Nanobody variants against a desulfoferrodoxin ferrous iron-binding domain-containing protein

A glutamate stands out at this site, placing a negative charge among strands that otherwise offer mostly methionine, other nonpolar side chains and glutamine. Loops and a helical stretch border these strands. The target is a desulfoferrodoxin ferrous iron-binding domain-containing protein from Gammaproteobacteria, and the binder is a nanobody (VHH).

Target sequence: MDRRKFFAVSLAGAAGSLLVAKPVLAGSGNALKTSLAGGIYYTKENPGRWAAKAGGHAPLVESQKGMVMVTTPHEMNEYEHYIIKHTLLDANMNVLGETLFDPMKDKAAVSQYEIKDYRGVAYALSMCNLHDCWVTEFTV

Starting nanobody: QLQLVESGGGLVQAGGSLRLSCTASGSVYYNGWFRQGPGKEREFVAVIIVGVDYTWYVDSVKGRFTISRDNAKNTLYLQMNSLKSEDTAVYYCAAITYGEDSKYYWGKGTRVTVSS

Backbone model:
Amino acid sequence: MDRRKFFAVSLAGAAGSLLVAKPVLAGSGNALKTSLAGGIYYTKENPGRWAAKAGGHAPLVESQKGMVMVTTPHEMNEYEHYIIKHTLLDANMNVLGETLFDPMKDKAAVSQYEIKDYRGVAYALSMCNLHDCWVTEFTV
Amino acid sequence: QLQLVESGGGLVQAGGSLRLSCTASGSVYYNGWFRQGPGKEREFVAVIIVGVDYTWYVDSVKGRFTISRDNAKNTLYLQMNSLKSEDTAVYYCAAITYGEDSKYYWGKGTRVTVSS
């Protein structure tokens, strides 16, 4: 994958956007599933109340043969405004990896993972202390 | 609109070296190289995250290619050593700025041909 991507953008973008649109609230009926993206978590496609913040908050992903790099192009302004963490999830929402940032030491929100036992759809989460959690779908 | 101008491509024999350059017209956060070989999709080669000296390479070029930046000149470099025919491609400079624009900005590319 990411190679192929730059990216793979056409691939990741298409797959990511379509998969994010899948309902996650099976059996819940109708209302809540339509507001999850853009209401509870945020994506470039559904930034909700954070429409002006998508570029600096949605995580960017490079992936190749199970090696994954995640970066959020957001300043690390000490504890006042920063990216708290990155979390990778598989398609069943199991944690594949997580990085907690210390903005006094980490001057960029960049993290790296080796995923050995999983291939398929995954999600990169990037949490800002002021602007909620942002999700990018990719393939590992 | 951020502009990226590459140079340094050319024809080189296998085992040889080339150095690519890419000058950006404004500040960048992510600055890297991708390449597209004949009949293939564009693939990641290497990146530097500006300000923290983080670099990351595709495995096939580790030990042979070195990415670097001259921050005063806003110029990205790729030193390519021990070139192989598989390295033949158009090499594209890529960048991402801080803030609202999360898309890649791309240069027009510079061609590298490795002959045996």
């Amino acid at each position: 994958m990411d190679r192929r991507k730059f990216f793979a953008v056409s691939l990741a973008g298409a797959a990511g956007s379509l998969l994010v649109a899948k309902p996650v609230l099976a059996g819940s009926g109708n209302a809540l599933k339509t507001s999850l993206a853009g209401g509870i978590y945020y994506t470039k496609e559904n930034p909700g109340r954070w429409a002006a913040k998508a570029g600096g908050h949605a995580p960017l992903v490079e992936s190749q043969k199970g090696m994954v790099m995640v970066t959020t192009p957001h300043e690390m302004n000490e504890y006042e405004h920063y990216i708290i963490k990155h979390t990778l999830l598989d398609a069943n929402m199991n944690v594949l990896g997580e990085t907690l940032f210390d903005p006094m030491k980490d001057k960029a929100a960049v993290s790296q993972y080796e995923i050995k036992d999983y291939r398929g759809v995954a999600y990169a989460l990037s949490m800002c202390n002021l602007h909620d959690c942002w999700v990018t779908e990719f393939t590992v | 609109q951020l502009q990226l101008v590459e140079s340094g491509g050319g024809l080189v024999q296998a085992g040889g070296s080339l150095r690519l350059s890419c000058t950006a017209s404004g500040s960048v956060y992510y600055n890297g190289w991708f390449r597209q070989g004949p009949g293939k999709e564009r693939e990641f080669v290497a990146v530097i995250i500006v300000g923290v000296d983080y670099t990351w390479y595709v495995d096939s070029v580790k030990g042979r290619f070195t990415i670097s930046r001259d921050n005063a000149k806003n110029t990205l470099y790729l030193q390519m050593n021990s070139l192989k025919s598989e390295d033949t491609a158009v090499y594209y400079c890529a960048a991402i700025t801080y803030g609202e624009d999360s898309k890649y900005y791309w240069g027009k590319g510079t061609r590298v041909t490795v002959s045996s």

All structures and binding outcomes here come from prediction, not measurement. Numbering is sequential along each chain and follows no antibody scheme. Each candidate is made from and compared with the running best, initially the starting nanobody.

(1) Y98T changes a tyrosine in the binder's CDR3 that rests on the target loop of Pro73, His74 and Glu75. Computed binding goes down sharply, and the mutation is dropped. The candidate cannot be placed reliably on the target, so its contacts are unknown. Threonine may be too short to cover the loop.

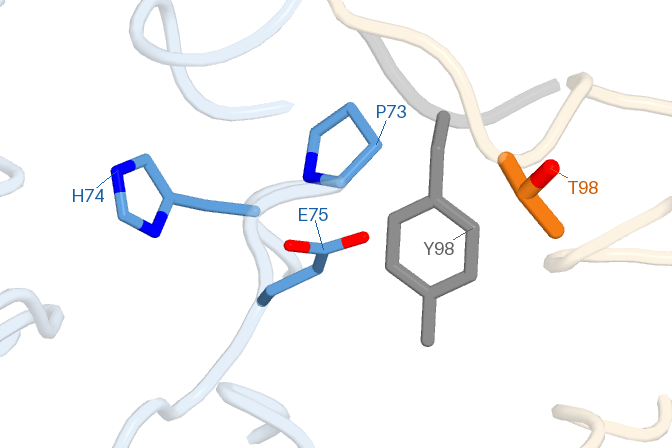
Y98T beside target Pro73, His74 and Glu75, with the variant laid onto the earlier pose, the old side chain gray, the new one orange and target residues blue. Here and below, any dashes link polar atoms that lie close in one sampled model; a bond that most other predictions lack is treated as absent in the text.

(2) S102G removes a small binder side chain that lies against target Gly55. Predicted binding is essentially unchanged, and serine stays. The glycine backbone hydrogen-bonds to target Lys44, which may offset the lost packing, or the serine may simply contribute little.

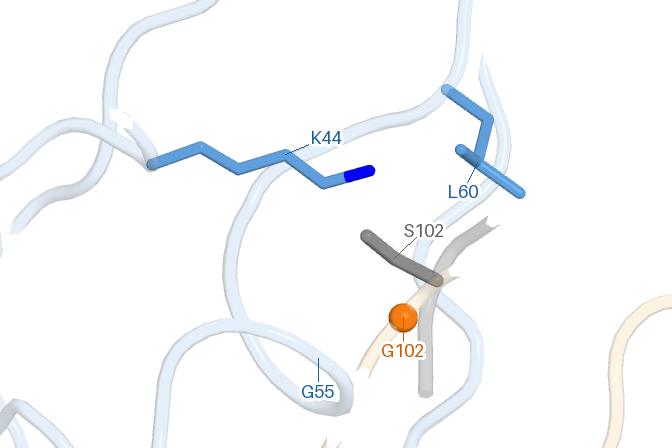
S102G with target Lys44, Gly55 and Leu60.

(3) W56Y replaces a binder tryptophan that spans Glu62, Gln64, Met67 and Met69 on the target's strands. The candidate underperforms in silico and is set aside. Tyrosine reaches only target Met69 and Gln112, and binder Tyr29 loses its hydrogen bond to target Thr71 along with some loop packing. The smaller ring probably covers too little of this surface.

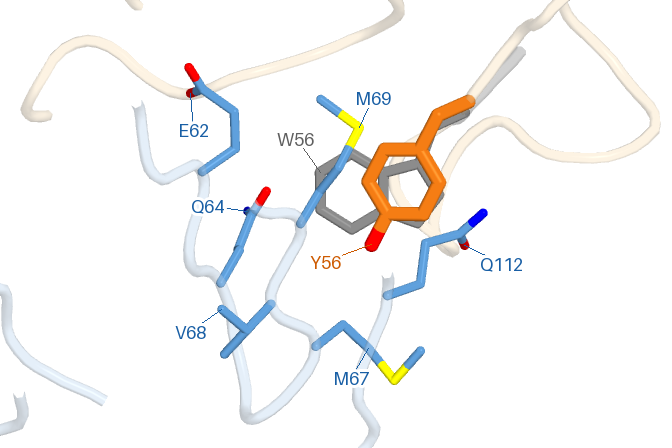
W56Y with target Glu62, Gln64, Met67, Met69 and Gln112.

(4) Y29F takes the hydroxyl from a CDR1 tyrosine that hydrogen-bonds to target Thr71 and the Thr72 backbone, while nestling against those residues, Pro73 and Ala108. This candidate is predicted to bind worse, so tyrosine remains. Phenylalanine still touches target Thr71, Pro73 and Ala108 but forms no hydrogen bonds, and binder Tyr30 loses its bond to target Glu62. The hydroxyl likely helps fix CDR1 in place.

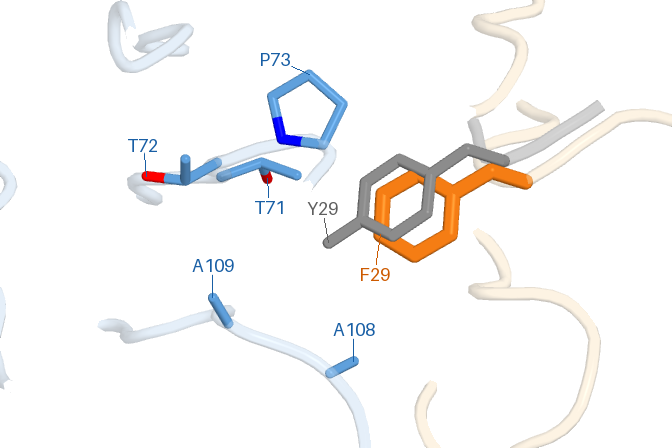
Y29F among target Thr71, Thr72, Pro73 and Ala108.

(5) Y54F makes the same substitution in CDR2, where the tyrosine lies on target Met69 and Val110 and hydrogen-bonds to Gln112. Computed binding goes up, and the candidate becomes the running best. Phenylalanine keeps the nonpolar contacts and now leans on target Gln112, while binder Ile49 gains contact with target Thr71. The ring seems to be what this patch needs, and the hydroxyl's bond may not repay the cost of shedding water.

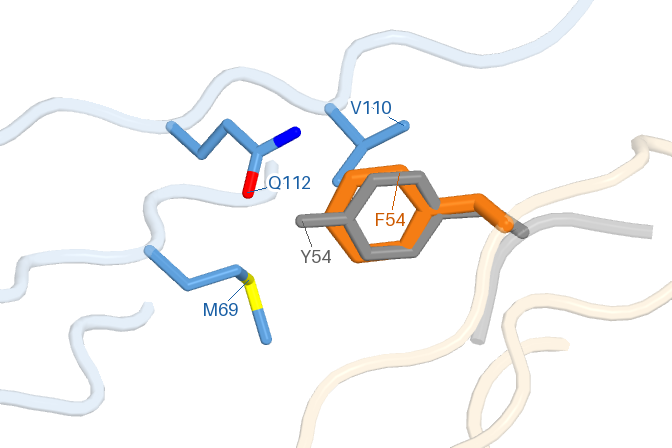
Y54F with target Met69, Val110 and Gln112.

(6) W56Y is applied to the design carrying Y54F, in which the tryptophan covers target Met67, Val68 and Met69. The candidate underperforms by a wide margin in silico and is discarded. No dependable bound arrangement emerges, so reduced coverage of the strands is only a plausible explanation.

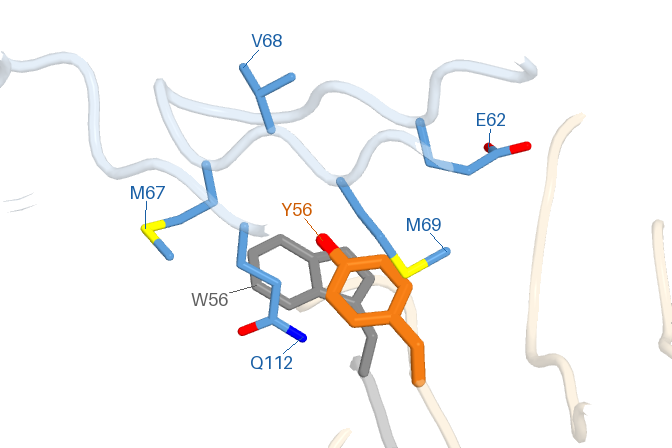
W56Y with target Glu62, Met67, Val68, Met69 and Gln112.

(7) I96D puts aspartate in place of a CDR3 isoleucine that touches target Leu60 and Pro73. The candidate is predicted to bind far worse, and isoleucine is retained. The modelled complex is too uncertain to assign contacts. A carboxylate would probably lose its hydration beside these nonpolar side chains and find no polar partner in return.

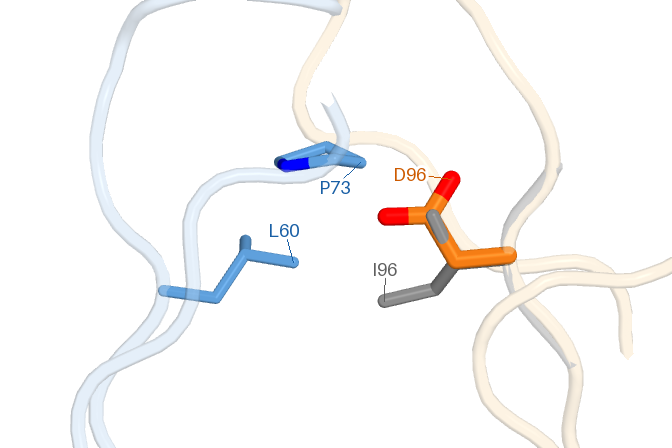
I96D near target Leu60 and Pro73, with the variant laid onto the earlier pose.

(8) Y104R exchanges a CDR3 tyrosine that hydrogen-bonds to target Glu62, the glutamate on the strands. The candidate outperforms the running best in silico and takes its place. Arginine forms a salt bridge with that glutamate, and the charge pairing is the likeliest source of the gain. Binder Tyr30 also settles against target Glu62 and Met69, and binder Trp56 bonds to target Gln112, although binder Ile96 leaves target Pro73.

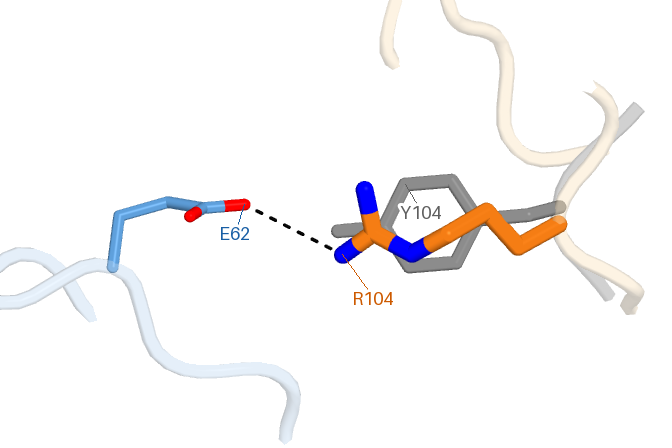
Y104R beside target Glu62.

(9) W56Y now joins Y54F+Y104R, where the tryptophan extends over target Glu62, Gln64, Met67, Val68 and Met69 and hydrogen-bonds to Gln112. Computed binding goes down, and tryptophan stays. Tyrosine bonds to the target's Met67 backbone and touches Met67, Met69 and Gln112, but misses Glu62, Gln64 and Val68. Losses in all three backgrounds suggest that the breadth of the indole matters.

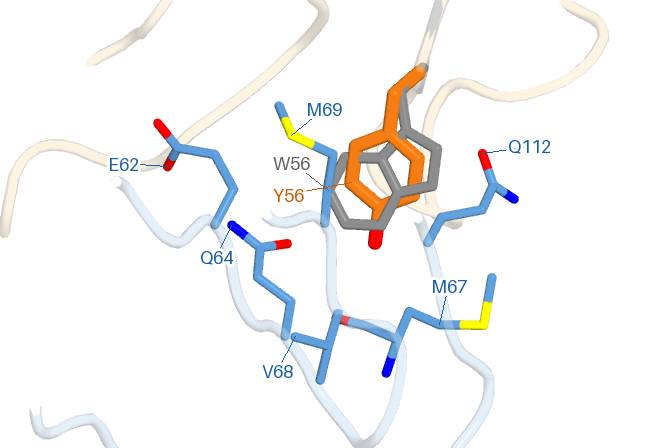
W56Y with target Glu62, Gln64, Met67, Val68, Met69 and Gln112.

(10) Y30W enlarges a CDR1 tyrosine that hydrogen-bonds to target Glu62 and sits against it and Met69. A large drop in computed binding follows, and the mutation is not kept. Tryptophan contacts target Glu62, Met69 and Thr71 without the hydrogen bond. Binder Tyr29 also loses its bond to target Thr71, and binder Ile49 parts from target Val110, suggesting that the larger ring crowds its neighbours.

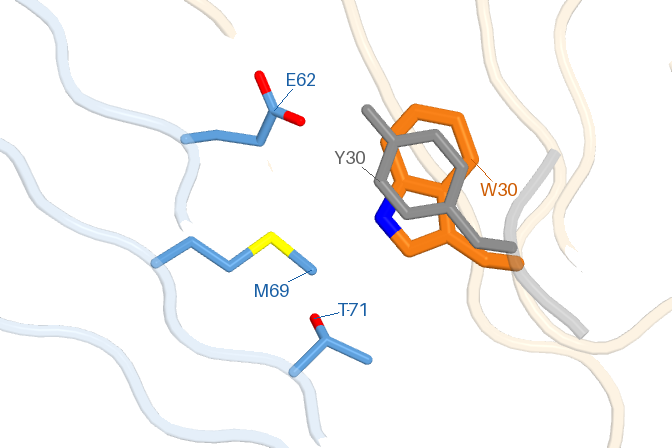
Y30W with target Glu62, Met69 and Thr71.

(11) Y30K substitutes a positive charge for the same tyrosine, next to target Glu62 and Met69. The candidate underperforms heavily in silico, leaving the running best unchanged. Lysine does make a salt bridge to target Glu62 and a hydrogen bond to Thr71, but binder Tyr29 loses its own bond to that threonine and its contact with target Ala108. The charge pair apparently cannot make up for a missing ring and a disturbed neighbour.

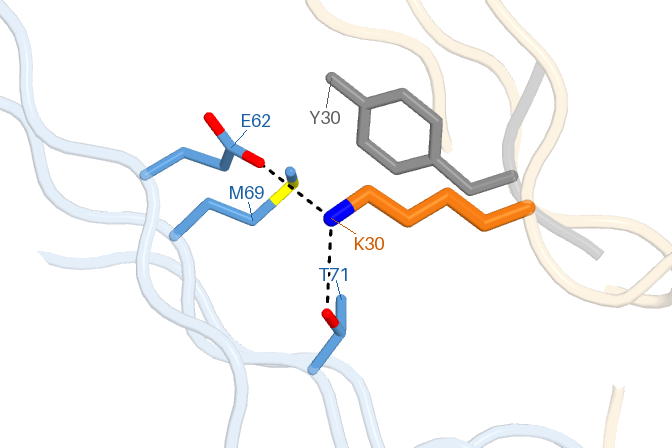
Y30K with target Glu62, Met69 and Thr71.

(12) Y98L alters the binder tyrosine on target Pro73, His74 and Glu75, which by now also hydrogen-bonds to the Glu75 backbone. The candidate is predicted to bind better and is carried forward as the running best. Leucine covers the same loop residues without that bond. Binder Ile49 gains target Met69, and binder Ile96 regains target Pro73. Read alongside Y98T, this suggests that the position needs sufficient nonpolar reach but no aromatic ring.

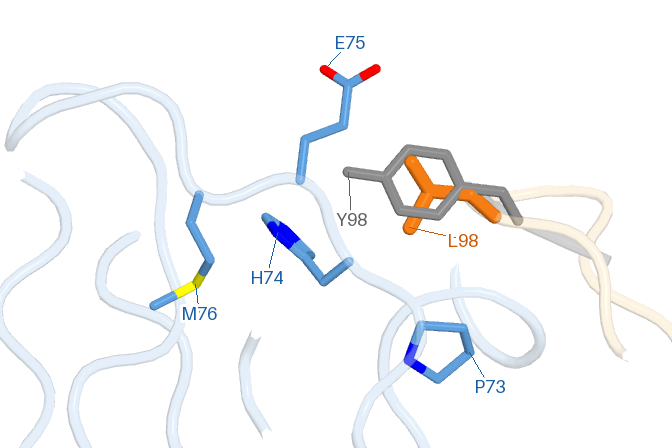
Y98L with target Pro73, His74, Glu75 and Met76.

(13) V52L lengthens a CDR2 valine that meets the target loop residues Lys107 and Ala108. Computed binding falls, and valine is retained. Leucine touches the same residues, while binder Ile49 loses target Met69. The extra length may nudge CDR2, but the contacts do not clearly explain the result.

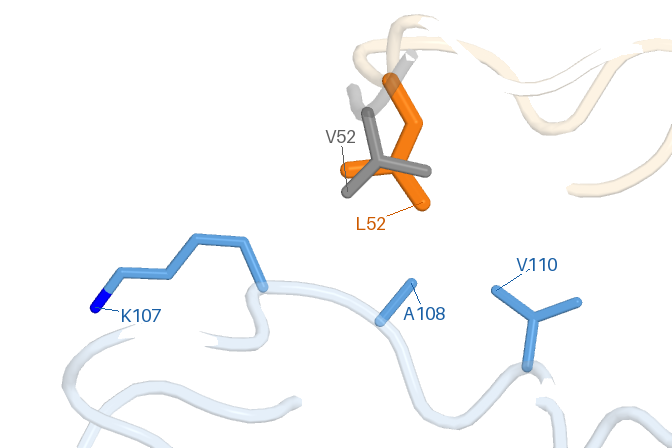
V52L with target Lys107, Ala108 and Val110.

(14) I49H introduces histidine where a binder isoleucine rests on target Met69 and Val110. The candidate is predicted to bind much worse and is dropped. Histidine keeps these contacts and also touches and hydrogen-bonds to target Thr71, while binder Tyr29 loses its bond there. A polar ring may be costly to bury on this patch, and it may compete with the tyrosine for a partner.

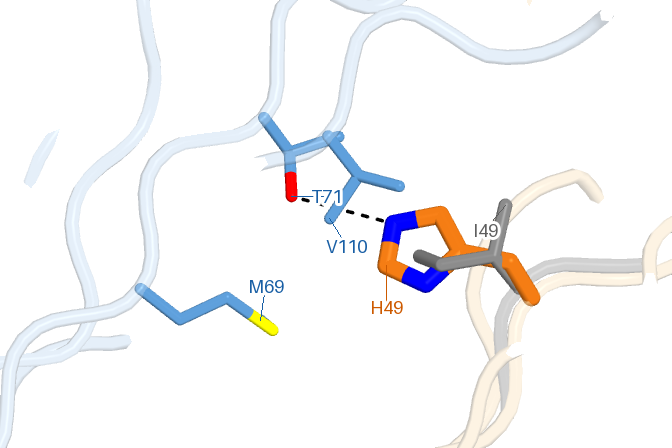
I49H with target Met69, Thr71 and Val110, with the old binder laid onto the new pose.

(15) Y29R replaces the binder tyrosine that bonds to target Thr71 and the Thr72 backbone and fits against Thr71, Pro73 and Ala108. Computed binding goes down steeply, so the running best stands. Arginine gives up these contacts for a hydrogen bond to the backbone of target Lys107. Its flexible, charged chain is probably a poor fit for the space the ring fills.

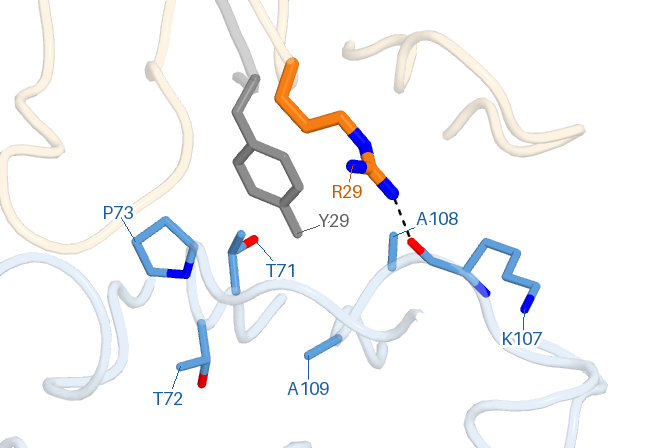
Y29R with target Thr71, Thr72, Pro73, Lys107 and Ala108.

(16) Y29Q puts glutamine in place of that same tyrosine, amid target Thr71, Thr72, Pro73 and Ala108. In silico the candidate greatly underperforms, and tyrosine again remains. Glutamine only grazes those target residues and His74. The ability to hydrogen-bond seems of little use here without the length and surface of the ring.

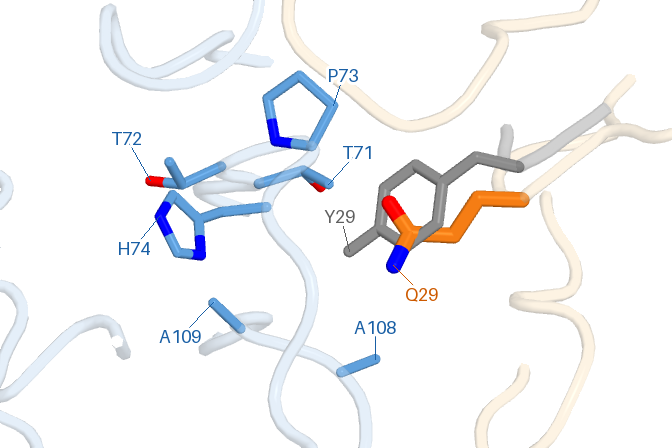
Y29Q with target Thr71, Thr72, Pro73, His74 and Ala108.

(17) Y30F removes the hydroxyl from the binder tyrosine that touches and hydrogen-bonds to target Glu62. The candidate is predicted to bind worse and is not adopted. Phenylalanine lies against target Glu62 and Met69 without the bond. Hydrogen bonds from binder Tyr29 to the target's Thr72 backbone and from binder Trp56 to target Gln112 also disappear, so the hydroxyl may help align the wider interface.

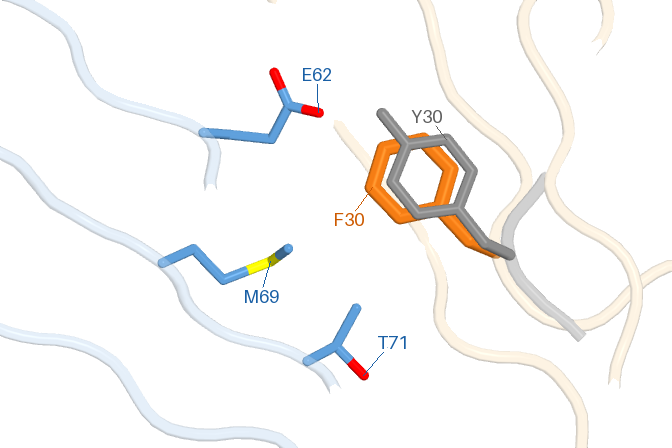
Y30F with target Glu62, Met69 and Thr71.

(18) G51R adds a side chain at a CDR2 glycine that has no consistent contact with the target. Computed binding stays about level, and glycine is kept. Arginine forms a salt bridge with target Glu75, while binder Phe54 gains target Gln112 and binder Ile49 loses target Met69. The bridge may be worth only as much as it costs to immobilize a long side chain.

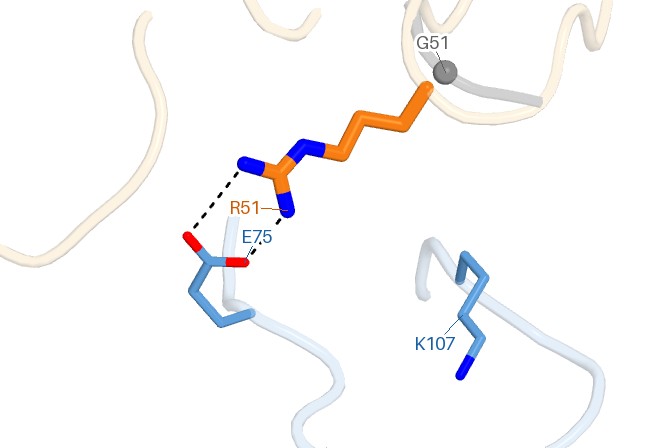
G51R with target Glu75 and Lys107.

The best design overall is candidate 12, which carries Y54F+Y98L+Y104R. It is predicted to bind far better than the starting nanobody, and its interface is modelled with confidence.

Final nanobody: QLQLVESGGGLVQAGGSLRLSCTASGSVYYNGWFRQGPGKEREFVAVIIVGVDFTWYVDSVKGRFTISRDNAKNTLYLQMNSLKSEDTAVYYCAAITLGEDSKRYWGKGTRVTVSS

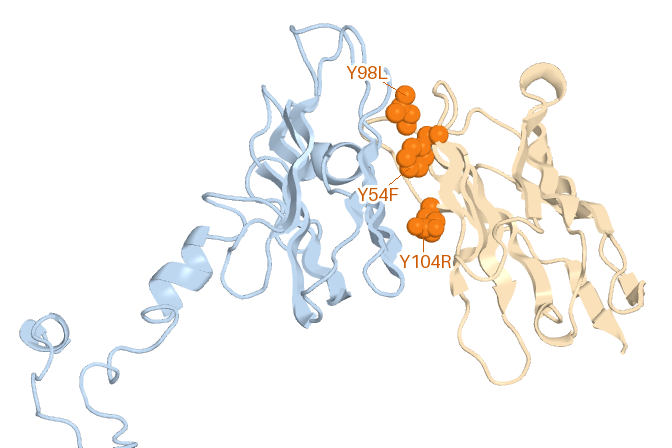
The whole final complex, with the target pale blue, the binder pale orange and the side chains that differ from the start as orange spheres.

The predictions favor a binder that covers the target's strands with broad, largely nonpolar side chains. Binder Trp56 spans the surface around target Met67 and Met69, while binder Phe54 and Ile49 share target Met69 and Val110. Aliphatic residues suit the margins: binder Leu98 on the target loop from Pro73 to Glu75, binder Ile96 at target Leu60 and Pro73, and the compact binder Val52 at target Lys107 and Ala108.

The favored polar contacts depend on placement. Binder positions 29 and 30 each call for tyrosine, hydroxyl included, the first for target Thr71 and the Thr72 backbone and the second for target Glu62. A positive charge for that glutamate is favored as arginine at binder position 104, but not as lysine at position 30. Binder positions 51 and 102 tolerate the mutations tried, with no predicted gain.

In the binder, the predictions argue against a smaller ring at position 56, a short polar residue at 98, extra bulk at 30 or 52, and histidine at 49 or aspartate at 96. They also caution against new hydrogen bonds or salt bridges that come at the expense of the bond between binder Tyr29 and target Thr71.